The target is a tetratricopeptide repeat protein from Aquabacterium sp.

Target sequence: MSEIEQGAQEVLRVPLWVKAMVAVGGVLFVLQLPGFQTSLTDAVDKSRAQTAFDRADFAQAITLYAGLHAKYPEELSFTRKLGFAYYQSGQYPAALQTFDQLVGKTMSKDEVNKIEAAVADMAKKLNLDSK

Starting binder sequence: MEEIAEALRLIYRRIELARELAERRLEEARRSGDPSPADRVREELDDLERLRRAFGRAYRLIEEALEDAA

The predicted pose of the binder on its target:
């Protein structure tokens, strides 16, 4: 009886070095989880995509945002960035297909303005080129 | 350019359908008496109307260009 109680108390009173090892092992385990590693690579890809977009490297921006969009189709920010990268690169059918995915989604006033402007500019440029 | 005209037409039609669905959701939200969902649906309807006009104007401009090229 007494030894069973001591065994239960010993399990509850884990030495500090064991607690430290479990904590370190837990952190290392979480760092190896596919979800955590995916989050790190996604953050890098998002940063690289925005940098490429800002310097007008739309081919690279499309590649990176297309990958992010495929992984997270519910994340509208990637969909919007991909659509504008297509628009800025002159790939108008792809831009329109991407903007179509935003129909009925919550957007800020600025985002609606940008889509309106992009669609108008696209139509104007194509009309002028036909003359 | 025909590909773009078709895309614009299809998007315009999807916006019309989205507006019809949003109008039904607005009616449901008003009957529930909760103003928060109704306000969100009104904002959605405003956005949809703005997009409908933008895509409609773009479609007519592209169709004009196609007719001139024919």

All structures and outcomes here were computed by a model, and none has been tested experimentally.

## Step 1: I11T + I15H + E44L

Binder I11 lay against target L96 and D100, I15 met target V103, and E44 grazed target G104. The edits were predicted to be strongly deleterious. The model could not place the variant reliably. Making neighbouring helix 1 side chains polar may have weakened a hydrophobic patch, but no edit could be blamed individually.

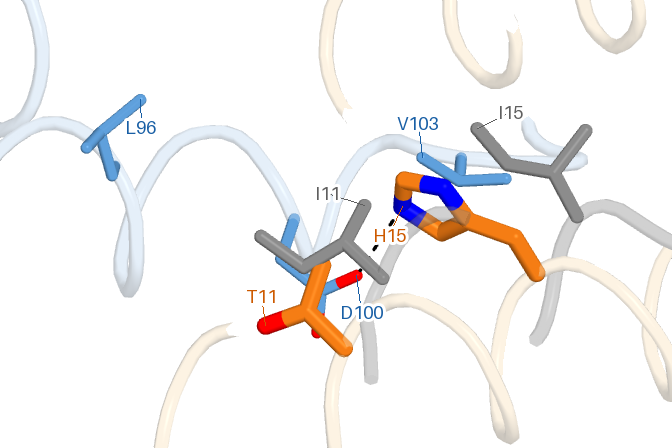
I11T and I15H near target L96, D100 and V103, with old side chains gray, new ones orange and target residues blue. Each close-up shows one of several predicted models, with close polar atoms joined by dashes; the description keeps to bonds found in a majority of the models.

## Step 2: I11V + L51A + F55M

In the parent sequence, still the starting design, I11 touched target L96 and D100, L51 covered target V112 and I115, and F55 met target V119. By the model, the variant was far less likely to bind. Its position was uncertain, perhaps because the edits removed nonpolar bulk from both helices at once.

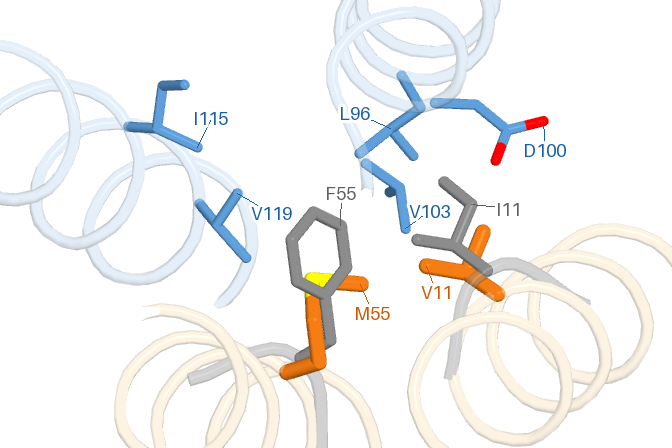
I11V and F55M, overlaid on the parent pose, near target L96, D100 and V119.

## Step 3: R14Y + E44D + D47E + L51V

Binder R14 formed a salt bridge with target D100, and E44 skimmed target G104. D47 and L51 shared target V112, with L51 also reaching target I115. The predicted effect was severely deleterious, and no dependable complex emerged. Tyrosine could not replace arginine's charge, and the shorter valine may have left a gap.

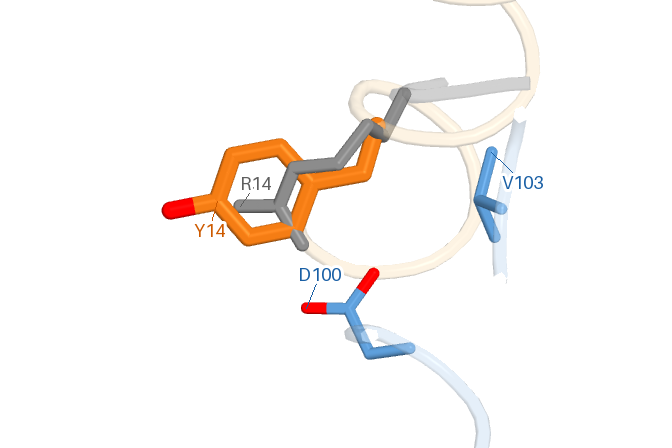
R14Y, overlaid on the parent pose, beside target D100 and V103.

## Step 4: A7Q + P37E + D47T

Binder A7 touched target L96, D47 touched target V112, and P37 had no lasting contact with the target. This combination was predicted to be beneficial and became the parent sequence.

Q7 kept target L96, reached target P93 and hydrogen-bonded to its backbone. T47 stayed on target V112, while E37 remained outside the interface. Binder L61 gained target K124, although L51 lost target I115. Longer reach at position 7 and an uncharged neighbour for the target's valine were plausible advantages, but neither was isolated.

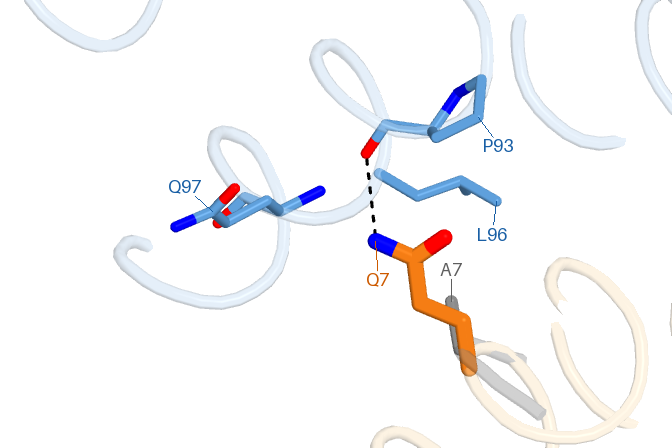
A7Q beside target P93, L96 and Q97.

## Step 5: Q7F + I15R + R50H + A54Q

Binder Q7 met target P93 and L96, I15 met target V103, and A54 met target E116. R50 leaned on target V112 and E116, hydrogen-bonded to target N113 and formed a salt bridge with E116. The model judged the variant much less likely to bind and found no convincing placement. Histidine, shorter and mostly uncharged, probably could not sustain arginine's network.

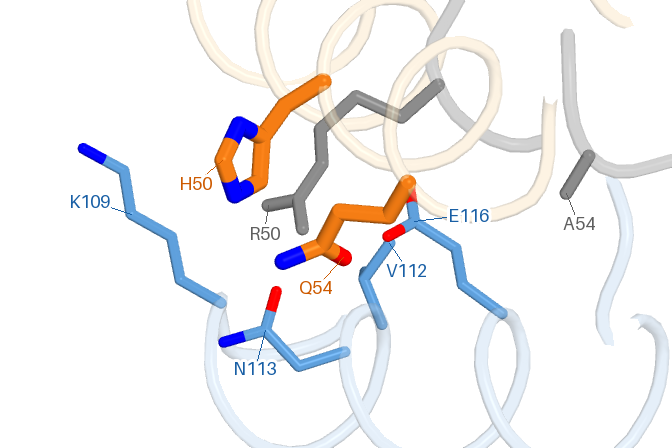
R50H and A54Q, overlaid on the parent pose, near target V112, N113 and E116.

## Step 6: I4F + I15M + A58N

Binder I4 sat between target P93 and L126, I15 touched target V103, and A58 brushed target V119 and A123. Together the edits were predicted to be highly deleterious. With the pose unresolved, contacts offered no explanation, though an aromatic ring at position 4 or an amide at 58 may have fitted these nonpolar sites poorly.

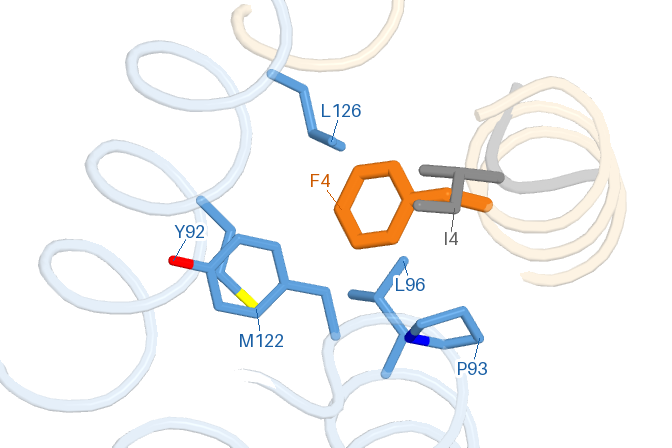
I4F among target Y92, P93, L96 and L126.

## Step 7: Q7E + E44R + F55A + A65K

Binder Q7 hydrogen-bonded to the backbone of target P93, and E44 lay at the fringe of target G104. F55 rested on target V119, and A65 on target N127. Binding became far less likely, by the model, which settled on no clear arrangement. Glutamate lacked glutamine's hydrogen-bond donor, and alanine presumably uncovered the target's valine.

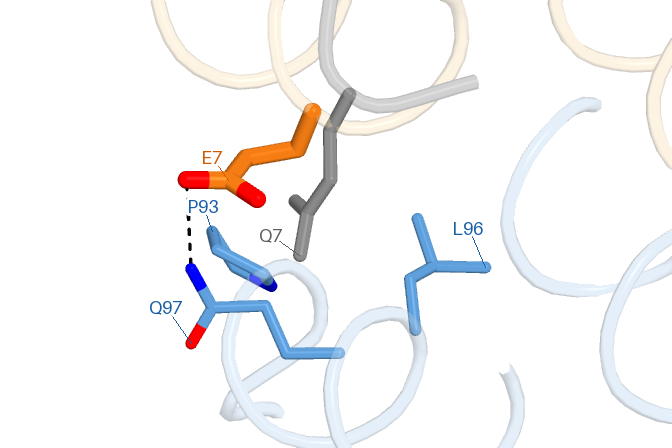
Q7E near target P93, L96 and Q97.

## Step 8: I4L + R50M + F55I

Binder I4 contacted target P93 and L126, R50 engaged target V112, N113 and E116, and F55 contacted target V119. The prediction was strongly deleterious, with no trustworthy pose. Methionine offered a long nonpolar chain but no positive charge for the target's glutamate. The other edits kept hydrophobic character but altered shape, which may also have mattered.

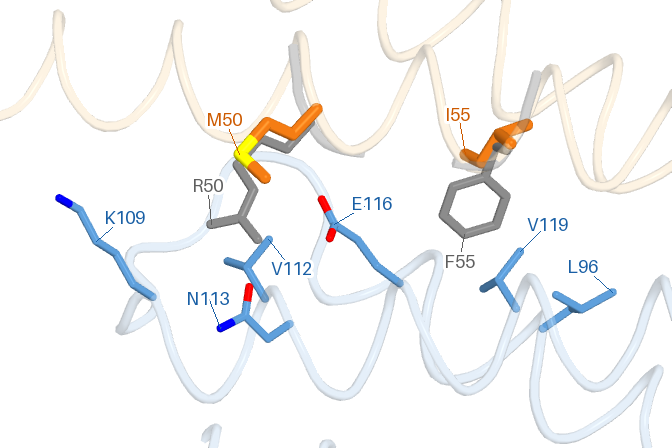
R50M and F55I, overlaid on the parent pose, near target N113, E116 and V119.

## Step 9: I11N + I15V + T47M + I62N

Binder I11 touched target L96 and D100, I15 target V103, T47 target V112, and I62 target A123 and L126. The variant was less likely to bind, by the model.

N11 hydrogen-bonded to the backbone of target L96, V15 kept target V103, and M47 spread across target M107, K109 and V112. However, N62 only grazed target L126, and binder Q7 shifted from target P93 to Q97, losing its hydrogen bond. Lost packing, notably at position 62, may have outweighed the gains.

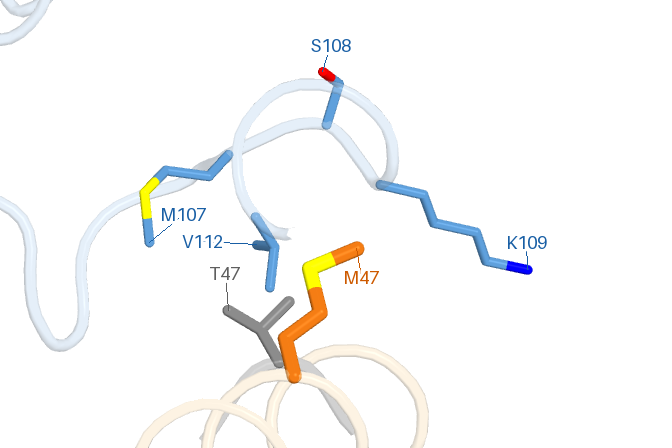
T47M beside target M107, K109 and V112.

## Step 10: M1Q + L61K + A65V

Binder M1 lightly touched target L126 and S130. L61 lay along target A123, K124 and N127, with a backbone hydrogen bond to N127, which A65 also touched. These edits were predicted to be very deleterious.

Q1 and V65 kept their predecessors' contacts, but K61 retained only target A123. That loss pointed to position 61, where a positive charge near target K124 may have been unfavourable.

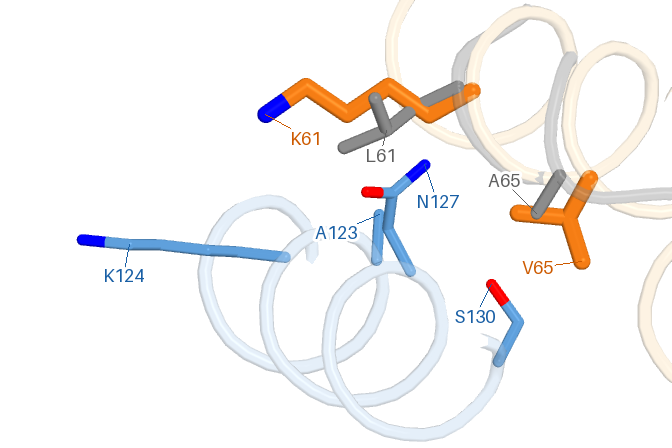
L61K and A65V near target A123, K124 and N127.

## Step 11: Q7S + T47A + A54I + I62L

Binder Q7 met target P93 and L96, T47 target V112, A54 target E116, and I62 target A123 and L126. The model rated binding much less likely and left the binder's location in doubt. Serine and alanine may have given up useful surface, while isoleucine may have crowded the target's glutamate.

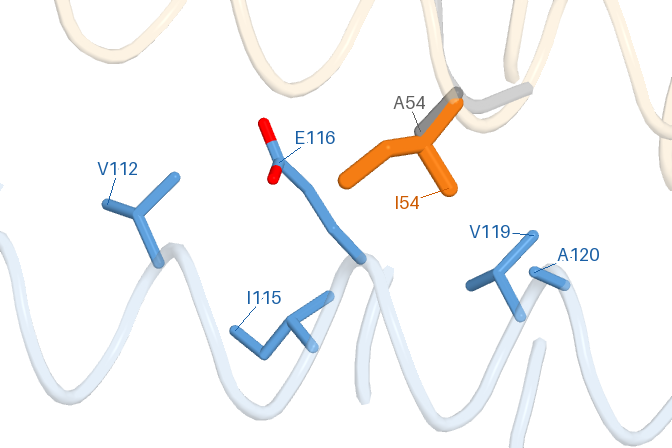
A54I, overlaid on the parent pose, near target I115, E116 and V119.

## Step 12: L8F + E44Q + R50H + A54P

Binder L8 rested against target L96, and E44 skirted target G104. R50 bridged target V112, N113 and E116, with A54 also against E116. A heavily deleterious effect was predicted, and no reliable complex formed. Besides the removal of arginine, proline probably disturbed helix 2, since it cannot donate a backbone hydrogen bond.

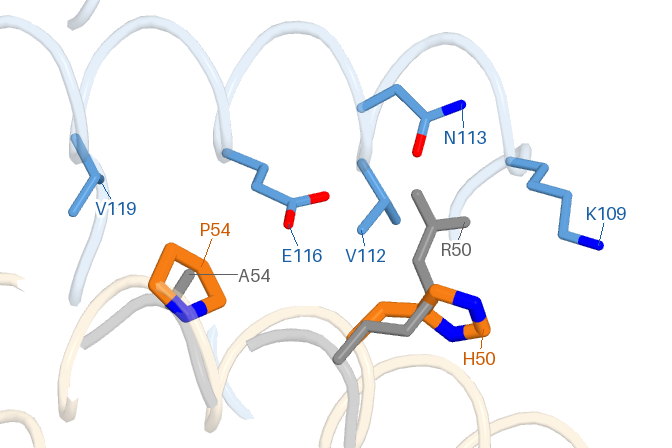
R50H and A54P near target V112, N113 and E116.

## Step 13: I11L + R14Y + L48A + R50N

Binder I11 adjoined target L96 and D100, and L48 brushed target V103 and G104. R14 paired with target D100 through a salt bridge and a hydrogen bond to its backbone, while R50 paired with target E116. By the model, this variant was far less likely to bind. It could not be positioned with confidence, plausibly because neither helix kept its salt bridge.

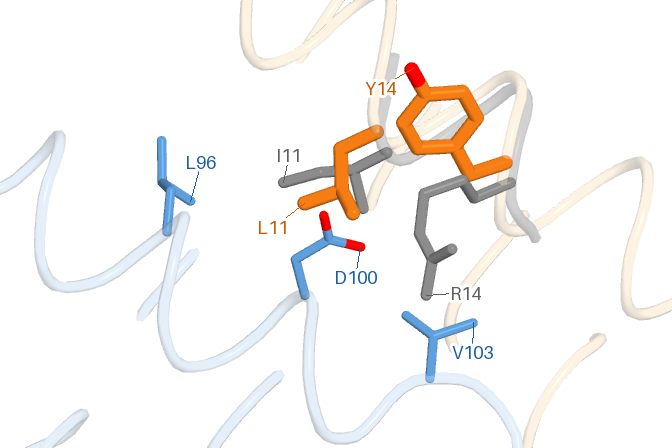
I11L and R14Y, overlaid on the parent pose, near target L96, D100 and V103.

## Step 14: I4M + A18V + E44T + R50G

Binder I4 met target P93 and L126, A18 and E44 grazed target V103 and G104 respectively, and R50 held target V112, N113 and E116. The set was predicted to be severely deleterious, leaving the pose undetermined. Glycine removed the whole side chain at position 50 and may also have loosened the helix.

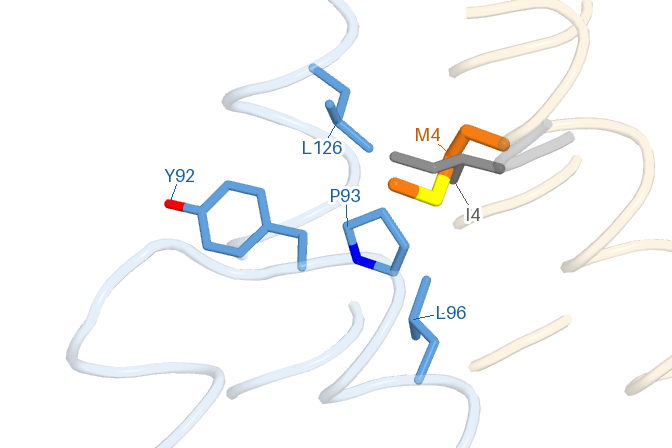
I4M among target Y92, P93, L96 and L126.

## Step 15: A54N + A58E + L61F

Along helix 2, binder A54 touched target E116, A58 skimmed target V119 and A123, and L61 met target A123, K124 and N127. The modelled likelihood of binding fell sharply, and no credible arrangement appeared. Every replacement was larger, so crowding may have kept the helix from lying against the target.

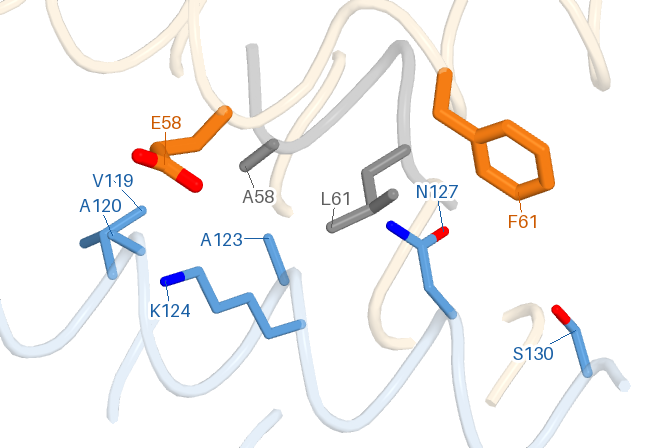
L61F and A58E near target V119, A123, K124 and N127.

## Step 16: A18H + E44T + R50N + L61R

Binder A18 and E44 were marginal neighbours of target V103 and G104. R50 engaged target V112, N113 and E116, and L61 engaged target A123, K124 and N127. The outcome was predicted to be strongly deleterious.

H18 gained firmer contact with target V103 and G104, and T44 hydrogen-bonded to target T106. Yet N50 kept only target V112, and R61 only target A123, as lysine had. The additions apparently could not offset these losses.

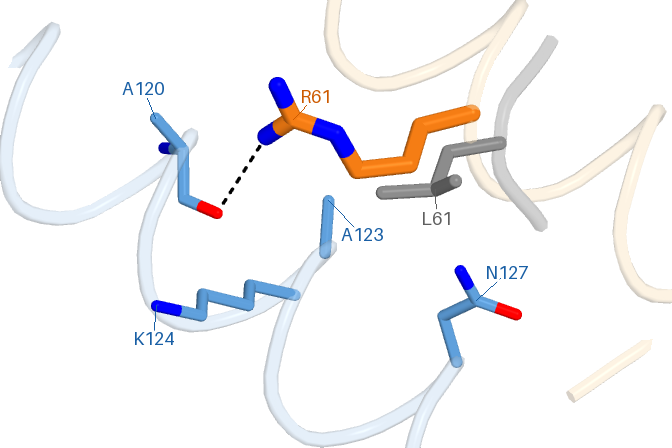
L61R near target A123, K124 and N127.

## Step 17: Q7L + I11T + L61I + A70Q

Binder Q7 touched target L96 and P93, hydrogen-bonding to the latter's backbone. I11 met target L96 and D100, L61 met target A123, K124 and N127, and A70 made no steady contact. The variant was more likely to bind, by the model, and replaced the parent sequence.

L7 lost the hydrogen bond but covered target P93, L96 and Q97. T11 hydrogen-bonded to target D100, and binder I4 gained target Y92 and L96. I61 kept target A123 and N127 without the backbone hydrogen bond, while Q70 stayed clear. Broader nonpolar packing and a polar partner for the aspartate may have helped together. I11T had also appeared in step 1, so its value could not be separated from the accompanying edits.

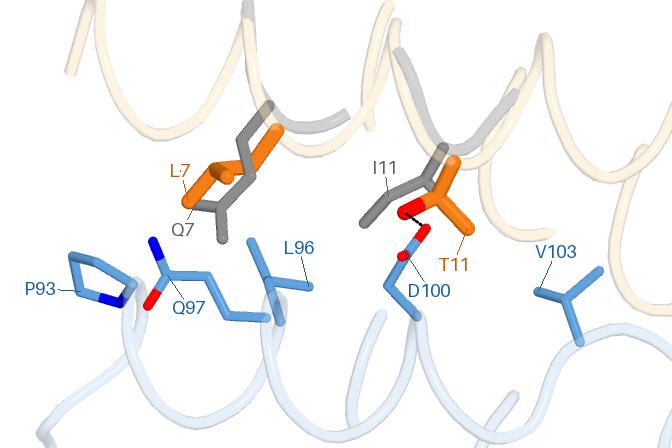
Q7L and I11T beside target P93, L96, Q97 and D100.

## What the predictions favor

The best design came from step 17 and carried A7L + I11T + P37E + D47T + L61I + A70Q. It was predicted to be far more likely to bind than the starting design, with a confidently modelled interface.

Final binder sequence: MEEIAELLRLTYRRIELARELAERRLEEARRSGDPSEADRVREELDTLERLRRAFGRAYRIIEEALEDAQ

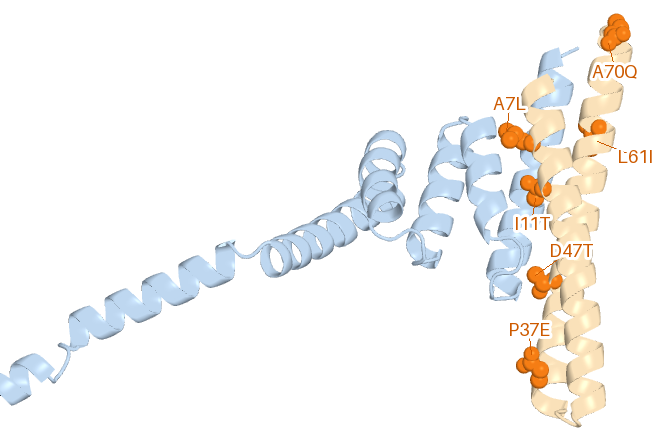
The whole final complex, with the target pale blue, the binder pale orange and side chains that differ from the start as orange spheres.

On helix 1, the predictions favored aliphatic side chains at binder positions 4, 7, 8 and 15, covering target Y92, P93, L96, V103 and L126. Target D100 was served by binder R14, with a hydroxyl alongside at position 11.

On helix 2, they favored arginine at 50 for target N113 and E116, and uncharged T47 and hydrophobic L51 and F55 over target V112, I115 and V119. Small alanines remained at 54 and 58, and aliphatic residues at 61 and 62 covered target A123, L126 and N127.

Because edits always came in groups, these preferences were inferences. The changes to avoid were those that recurred in variants predicted to be deleterious: replacing R14 or R50, shrinking L51 or F55, enlarging A54 or A58, and putting a positive charge at 61.